# Substitutions in an antibody Fv designed against adenylate kinase isoenzyme 6

The target was adenylate kinase isoenzyme 6. The site engaged by the antibody Fv spanned helices, strands and loops, and was rich in aspartate and glutamate, with hydrophobic side chains scattered among them.

Target sequence: MKRPNILLTGTPGVGKSTLGKELSTRTGLSYVNVGELAQEGQLYDGYDEEYQCPILDEDRVVDELDEKMEEGGVIVDYHGCDLFPERWFHIVFVLRTDNTQLYTRLESRGYTGKKLHDNVQCEIFQTIYEEAMEAYREEIVHQLPNNTPEELEQNLEQITQWTEQWIKDHN

Starting design: VH: QVQLVQSGAEVKKPGASVKVSCKASGYIGRFYLIHWVRQAPGQGLEWMGYIIFRRGRTKYNEKFKGKATMTSDTSASTAYMELSSLRSDDTAVYYCARSKRNSRAMDYWGQGTTVTVSS VL: DIVMTQSPSTLSASVGDRVTITCKASQSISLYLAWYQQKPGKAPKLLISDASKLQSGVPSRFSGSGSGTEFTLTISSLQPDDFATYFCQQIKTTPYTFGQGTKLEIK

Predicted structure:
């Protein structure tokens, strides 16, 4: 049975992991958090002194996921989108969160200083959305607001319906 | 719609250096790699490395570490590759080529720059 | 480094012929394979990415297939414009190595 691959992307703090885990439960698709995968596998190639974070080893991340993505039925959760092969994903969702709410969420997660400011600014300028539109065909890229529990539920319903329809269309 | 225009042919003596430029028309993207590829006379293609155009981060073919230095100037929409300590076997055509970061296939190529190293 | 081996090195054919060029990788590269066409004195031109995805503007007589370690480029009915050298390239792991090339000549 063929099953779709979904990218959930957006600025840190927009609710990707909450949405992705619940979507996995509803659809049976496999949830993958790239940040956790990289940390567990030490999939890094250097360190970014300005942002105080490791630099992702793109080749190793792709190697770790390639077989699973070929099998299909994967939800990938990551704040970037420009390193993954275009053929991996059947649909891309860019989650969006209002600036004030994003600031509060990131601050509560321990973001401070330049890192906090730059991530909020990234969301203000729609940086992840623009990256997705450049990396993928525009017809598979969708923005979803994710500010409230009601919006989360609406997103889950819409994505679940899309997933079920995709499976019908390809089986 | 992207054009890559490279600097003109160079004739150099052994031991010299050369800096080849690659100017991108009109587009300054966060998501593009500029690759450098060489082709010795009558030979195949050899990948030398890439630069992430906007970030300046590089990845080199180990064979060319210490020989080639790749840089970018985003304000001038130009990538550069410098070859040092030139030898006669550095004689080749040097191409720049663009790819999206996530596709890696080189969809637009510069016209090539011939570098001739002779005594 | 992943070694890419093309066969044949030289291929003679006539207009209208169906030709196939093969490319073998020294280890699995999944679908991370591109094909390029190069004419004398010119830069290479991308024909196919992801083993089988035809680049925009490339004639439909060109096709690619394969995965893992073995790949093919097929031209279903040769045209005069197709006499050139063809290169495969793996783009899975740096260094992104090319095959040695296949020269397609008029018979």
């Amino acid at each position: 049975m063929k099953r779709p691959n979904i990218l959930l992307t957006g600025t840190p703090g927009v609710g990707k992991s909450t949405l992705g885990k619940e979507l996995s439960t509803r659809t049976g698709l496999s949830y993958v958090n790239v940040g956790e995968l990289a940390q567990e596998g030490q999939l890094y190639d250097g360190y970014d002194e300005e942002y105080q974070c490791p630099i992702l080893d793109e080749d190793r991340v792709v190697d770790e996921l390639d077989e699973k993505m070929e099998e299909g039925g994967v939800i990938v959760d990551y704040h970037g989108c420009d390193l993954f092969p275009e053929r991996w994903f059947h649909i891309v969702f860019v989650l969006r969160t209002d600036n004030t709410q994003l600031y509060t969420r990131l601050e509560s997660r321990g973001y401070t200083g330049k890192k906090l400011h730059d991530n909020v600014q990234c969301e203000i300028f729609q940086t992840i959305y623009e990256e997705a539109m450049e990396a993928y065909r525009e017809e598979i890229v969708h923005q979803l607001p994710n500010n409230t529990p009601e919006e989360l539920e609406q997103n889950l319903e819409q994505i679940t319906q899309w997933t079920e329809q995709w499976i019908k269309d390809h089986n | 719609q992207v054009q890559l225009v490279q600097s003109g042919a160079e004739v150099k003596k052994p031991g010299a250096s050369v800096k080849v430029s690659c100017k991108a028309s009109g587009y300054i993207g966060r998501f593009y790699l500029i690759h450098w590829v060489r082709q010795a006379p009558g030979q195949g293609l050899e990948w030398m490395g890439y630069i992430i155009f906007r970030r300046g981060r590089t990845k080199y073919n180990e064979k060319f570490k210490g020989k080639a230095t790749m840089t970018s100037d985003t304000s001038a929409s130009t990538a550069y590759m410098e070859l040092s300590s030139l030898r006669s076997d550095d004689t080749a055509v040097y191409y720049c080529a663009r790819s999206k970061r996530n596709s890696r296939a080189m969809d637009y190529w510069g016209q090539g720059t011939t570098v001739t190293v002779s005594s | 480094d992943i070694v890419m081996t093309q066969s044949p090195s030289t291929l003679s054919a006539s207009v209208g012929d169906r030709v196939t060029i093969t490319c073998k990788a020294s280890q699995s590269i999944s679908l991370y394979l591109a094909w390029y066409q190069q004419k004398p004195g010119k830069a290479p031109k991308l024909l196919i990415s992801d083993a089988s995805k035809l680049q925009s503007g490339v004639p439909s007589r060109f096709s690619g297939s394969g995965s893992g370690t073995e790949f093919t480029l097929t031209i279903s009915s040769l045209q005069p414009d197709d006499f050139a050298t063809y290169f495969c390239q793996q783009i899975k792991t740096t260094p992104y190595t090319f095959g040695q090339g296949t020269k397609l000549e008029i018979k």

All structures and binding outcomes came from computation, and none was measured. Numbering is sequential along each chain rather than by an antibody scheme, and binder residues are marked VH or VL.

In the starting model, CDR-H3 lay against the target loop around D82, while CDR-H1 reached target E134 and CDR-H2 reached target D45 and I55. VL covered the target helix bearing D63, D66 and E70, along with nearby E86 and R87. Each mutant was compared with the template, meaning the best design up to that point.

## 1. VL D50Y

The VL D50Y mutant, modelled in complex with the target, appeared to be a far weaker binder. In the template, this CDR-L2 aspartate formed a salt bridge with target R87, a basic residue on an otherwise acidic surface. Tyrosine removed the charge and added bulk, either of which could have been harmful. The mutant could not be placed reliably on the target, so its contacts were unknown, and it was discarded.

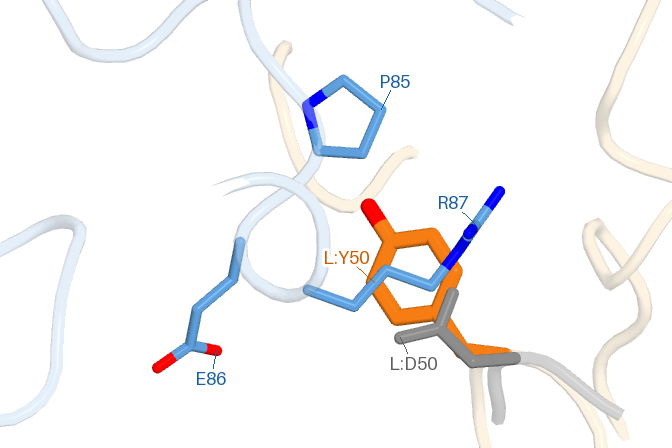
VL D50Y beside target P85, E86 and R87, with the old side chain in gray, the new one in orange and target residues in blue. Throughout, dashed lines are the polar contacts of just the one model drawn; the text follows the consensus of the predictions, so the two can differ.

## 2. VH R104I

The prediction for VH R104I was impaired binding. The CDR-H3 arginine had paired with target D59, whereas the shorter, uncharged isoleucine found no lasting partner. Contacts also shifted elsewhere: VH N102, for example, exchanged its hydrogen bond to the backbone of target F84 for one to E86. These shifts apparently did not make up for the salt bridge, and arginine was retained.

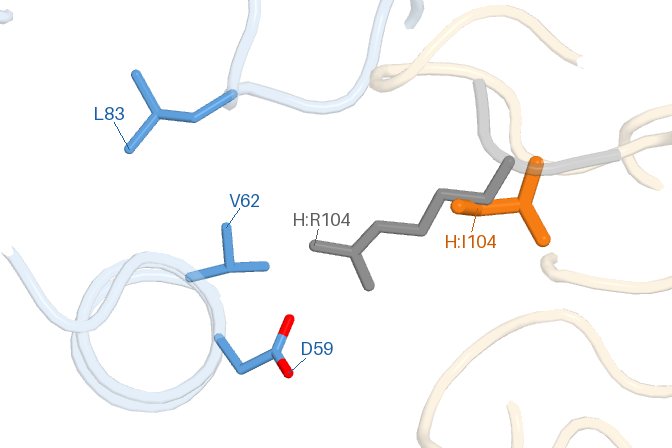
VH R104I with target D59, V62 and L83.

## 3. VH R104F

Grafting VH R104F onto the template greatly loosened its predicted grip. No dependable model of the complex emerged, and the template stood. Neither hydrophobic replacement could pair with target D59, which suggested that the charge mattered. The rigid ring may also have been harder to accommodate than isoleucine.

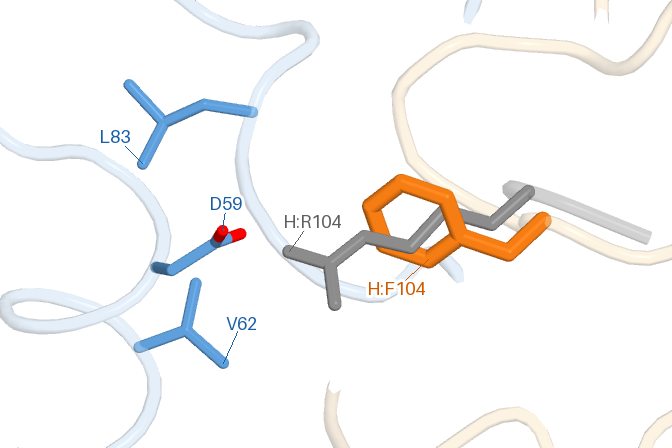
VH R104F with target D59, V62 and L83.

## 4. VL S30R

Modelled with the target, VL S30R seemed a stronger binder. The CDR-L1 serine had hydrogen-bonded to target D66 and E70. Arginine formed salt bridges with the same residues and rested against D66 and E67. Acidic residues one helical turn apart share a face of the helix, which probably suited a long, positively charged side chain. This mutant became the template.

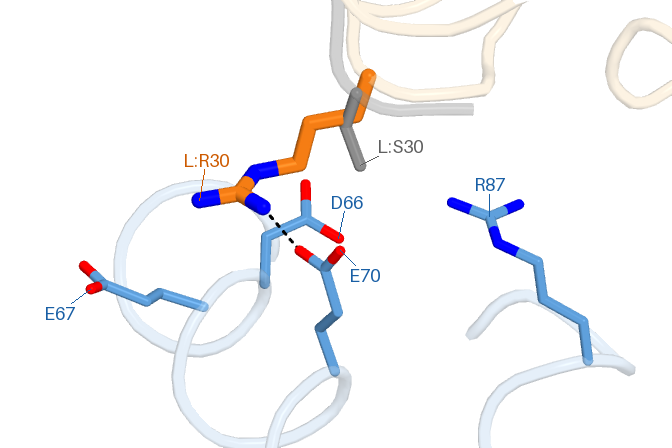
VL S30R with target D66, E67, E70 and R87.

## 5. VL Y32W

For VL Y32W, the computation indicated improved binding. The CDR-L1 tyrosine had lain against target D66, P85 and R87, with hydrogen bonds to D66 and R87. Tryptophan gave up the hydrogen bond to R87 but kept the rest and also reached target V62, while VL D50 gained packing against R87. The larger ring plausibly covered this partly hydrophobic patch better while still offering a hydrogen-bond donor. The substitution was carried forward.

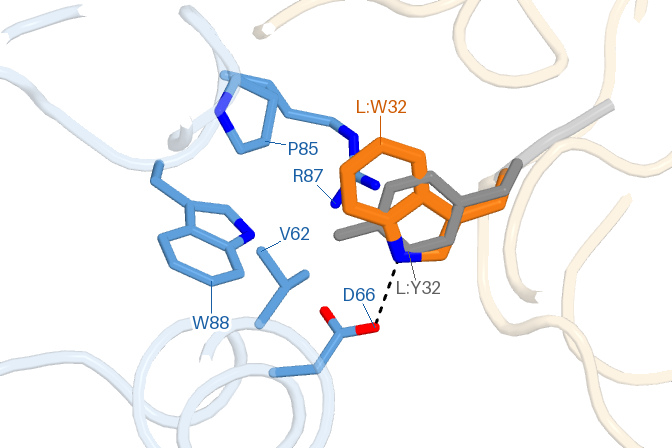
VL Y32W with target V62, D66, P85, R87 and W88.

## 6. VH R57H + VL T94K

Adding VH R57H + VL T94K tightened the template's predicted grip. In CDR-H2, arginine had only leaned on target I55. Histidine kept that contact and settled against target D45, hydrogen-bonding to its side chain and backbone. In CDR-L3, threonine had merely grazed target D59, whereas lysine formed salt bridges with E58 and D59 and added packing and a backbone hydrogen bond to D59.

Elsewhere, VH Y50 engaged target E58 and VH R55 paired with target D48, although VH N102 lost its hydrogen bond to target A135. Both new side chains looked suited to their acidic surroundings, but neither was tested alone, so the credit could not be divided. Both entered the template.

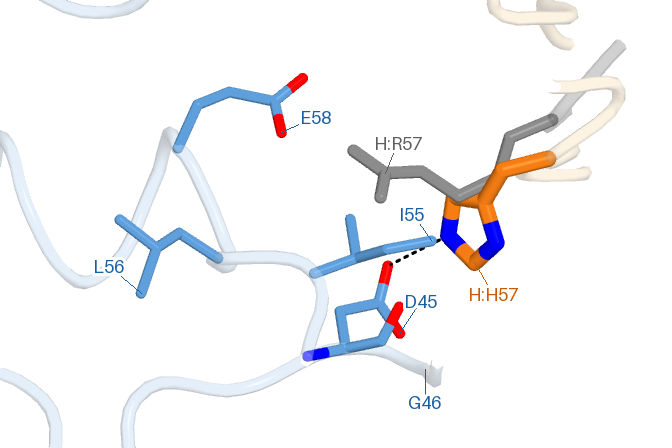
VH R57H with target D45, G46, I55, L56 and E58.

## 7. VH R55Y

The modelled VH R55Y mutant appeared to bind more weakly. The salt bridge from this CDR-H2 position to target D48 disappeared, and tyrosine made no persistent contact in its place. VH F31 also lost its packing against target E134 and A135. These uncompensated losses probably explained the decline, and the mutant was set aside.

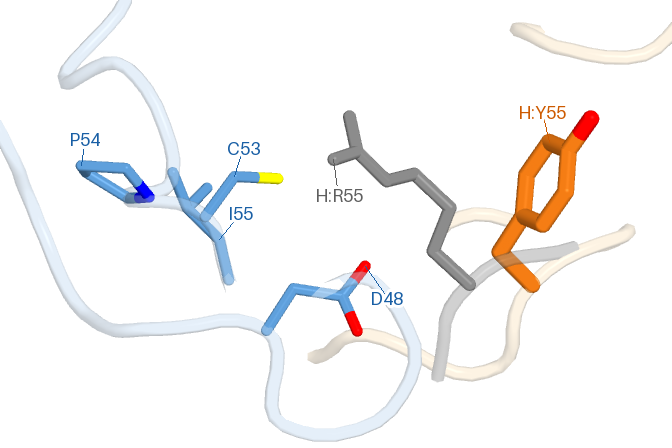
VH R55Y with target D48, C53, P54 and I55.

## 8. VH R55K

Predicted binding for VH R55K was essentially unaltered. Lysine preserved the positive charge and the salt bridge to target D48, so the two basic residues seemed interchangeable here. The template kept arginine.

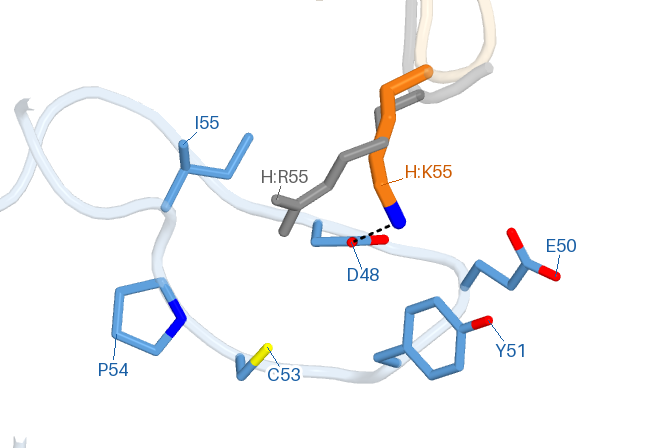
VH R55K with target D48, E50, Y51 and I55.

## 9. VH R55L

Placing VH R55L on the template left its computed grip about the same. Leucine could not form the salt bridge, but it nestled against target D48 and I55. Charge was therefore apparently dispensable: taken together, the substitutions at this position suggested that either ion pairing or packing would serve, and tyrosine had supplied neither. Arginine again stayed.

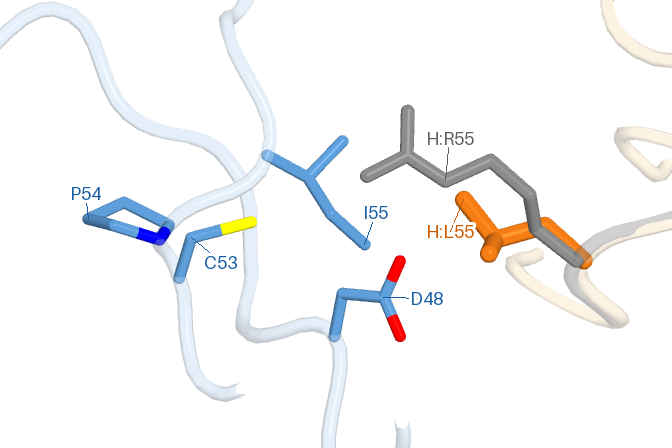
VH R55L with target D48, C53, P54 and I55.

## 10. VH Y32F + VL Y96F

The VH Y32F + VL Y96F mutant was modelled as a far weaker binder. Each substitution removed only a hydroxyl group. VH Y32 had hydrogen-bonded to and packed against target E134, and VL Y96 had done likewise with target D59. VH F32 held no stable contact, and VL F96 only brushed D59. Among other rearrangements, VH R30 switched from target E131 to E130, and VH Y50 lost its hydrogen bond to target E58.

The hydroxyls probably held the rings against the carboxylates, although the double mutant could not show which loss mattered more. Both tyrosines were retained.

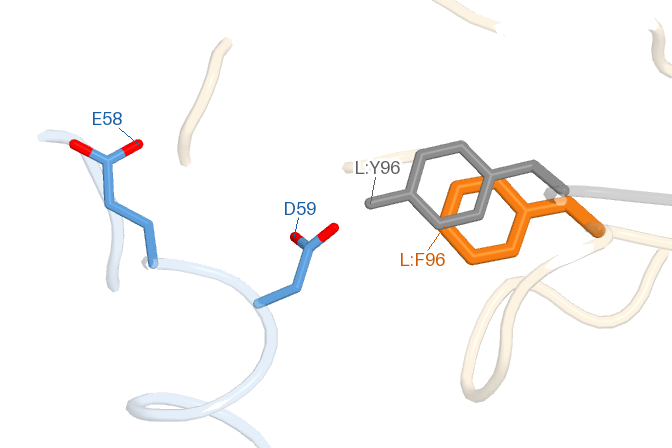
VL Y96F with target E58 and D59.

## 11. VH H57F

The computation for VH H57F showed little change in binding. Phenylalanine lost histidine's hydrogen bonds to target D45, but still lay against D45 and I55 and extended to G46. A flat ring resting on these strand residues may have been sufficient, or the added packing may have offset the lost bonds. Histidine remained in the template.

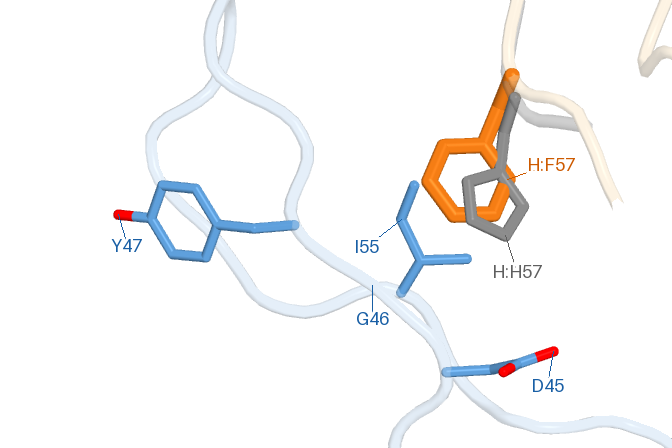
VH H57F with target D45, G46, Y47 and I55.

## 12. VH N102R

Introducing VH N102R sharply loosened the predicted grip. The CDR-H3 asparagine had fitted against target D82, L83 and F84, with a backbone-to-backbone hydrogen bond to D82 and a hydrogen bond to the F84 backbone. Arginine still touched L83 and F84, but lost those bonds and reached the backbone of target A135 instead. VH F31 and VH Y32 also lost contacts with target E134. Despite a charge complementary to the site, arginine was probably too long for this position, and it was rejected.

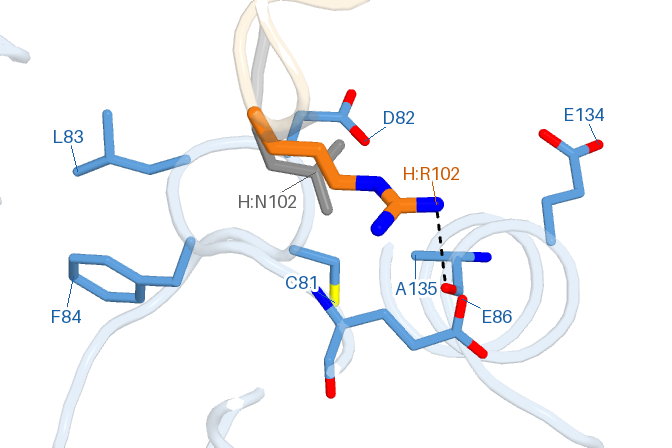
VH N102R with target D82, L83, F84, E134 and A135.

## 13. VH N102T

In the modelled complex, VH N102T seemed a much weaker binder. Threonine preserved the packing against target D82, L83 and F84 but not the hydrogen bonds, and VH F31 again lost contact with target E134 and A135. Excess length could not explain this result. The long and the short replacement both lost the bonds to the target loop's backbone, suggesting that asparagine's particular geometry anchored CDR-H3. The template was unchanged.

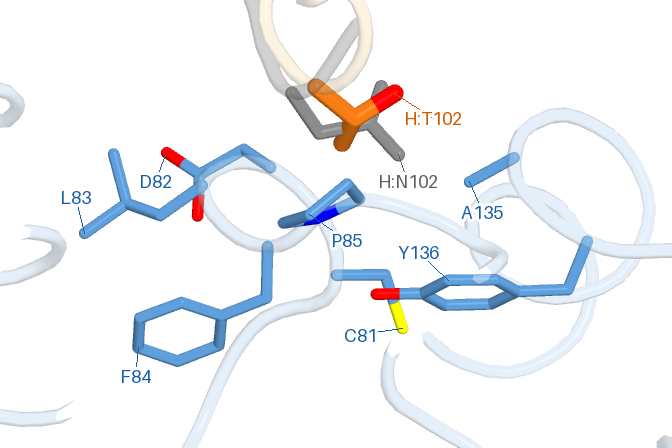
VH N102T with target D82, L83, F84 and A135.

## 14. VH Y50H + VH R101L

The prediction for VH Y50H + VH R101L was reduced binding. VH Y50 had hydrogen-bonded to and rested on target E58, whereas the shorter histidine made no sustained contact. VH R101 had formed salt bridges with target E58 and D82 and a hydrogen bond to the L56 backbone. Leucine offered only packing, against E58, D82 and L83, and CDR-H1 lost contacts around target E134. Depriving the carboxylates of polar partners was a likely cause, though the substitutions were not tested separately. Neither was adopted.

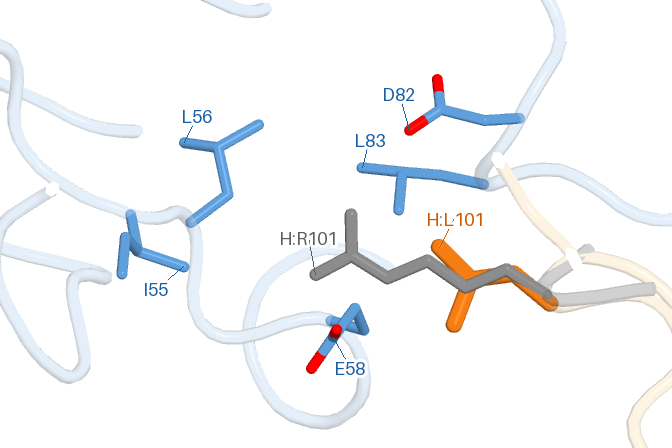
VH R101L with target L56, E58, D82 and L83.

## The final design and what the target favored

The best design was mutant 6, which carried VH R57H + VL S30R + VL Y32W + VL T94K. It was predicted to bind far better than the starting design, and its interface was modelled with confidence.

Final design: VH: QVQLVQSGAEVKKPGASVKVSCKASGYIGRFYLIHWVRQAPGQGLEWMGYIIFRRGHTKYNEKFKGKATMTSDTSASTAYMELSSLRSDDTAVYYCARSKRNSRAMDYWGQGTTVTVSS VL: DIVMTQSPSTLSASVGDRVTITCKASQSIRLWLAWYQQKPGKAPKLLISDASKLQSGVPSRFSGSGSGTEFTLTISSLQPDDFATYFCQQIKTKPYTFGQGTKLEIK

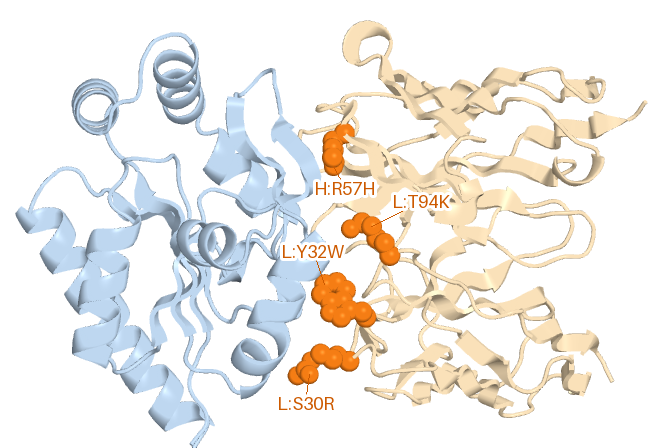
The whole final complex, with the target in pale blue, the binder in pale orange and side chains that differ from the start as orange spheres.

The predictions favored basic side chains facing the target's carboxylates: arginine at VL 30 for D66 and E70, and at VH 104 for D59. Lysine at VL 94 and arginine at VH 101 fitted the same pattern, although their evidence came from double mutants. Opposite target R87 the preference reversed, and aspartate was favored at VL 50.

Hydrogen bonding and shape also appeared to matter. The models favored asparagine at VH 102 against the target loop's backbone, and tryptophan at VL 32 over target V62 and P85. Paired substitutions supported keeping tyrosines at VH 32, VH 50 and VL 96, each hydrogen-bonded to an acidic residue. Other positions were more tolerant: VH 57 accepted histidine or phenylalanine, and VH 55 accepted arginine, lysine or leucine, though tyrosine fared worse.

The predictions argued against removing a salt bridge without a compensating contact, stripping the hydroxyls from VH Y32 and VL Y96 together, and adding positive charge at the expense of hydrogen bonds to the target's backbone.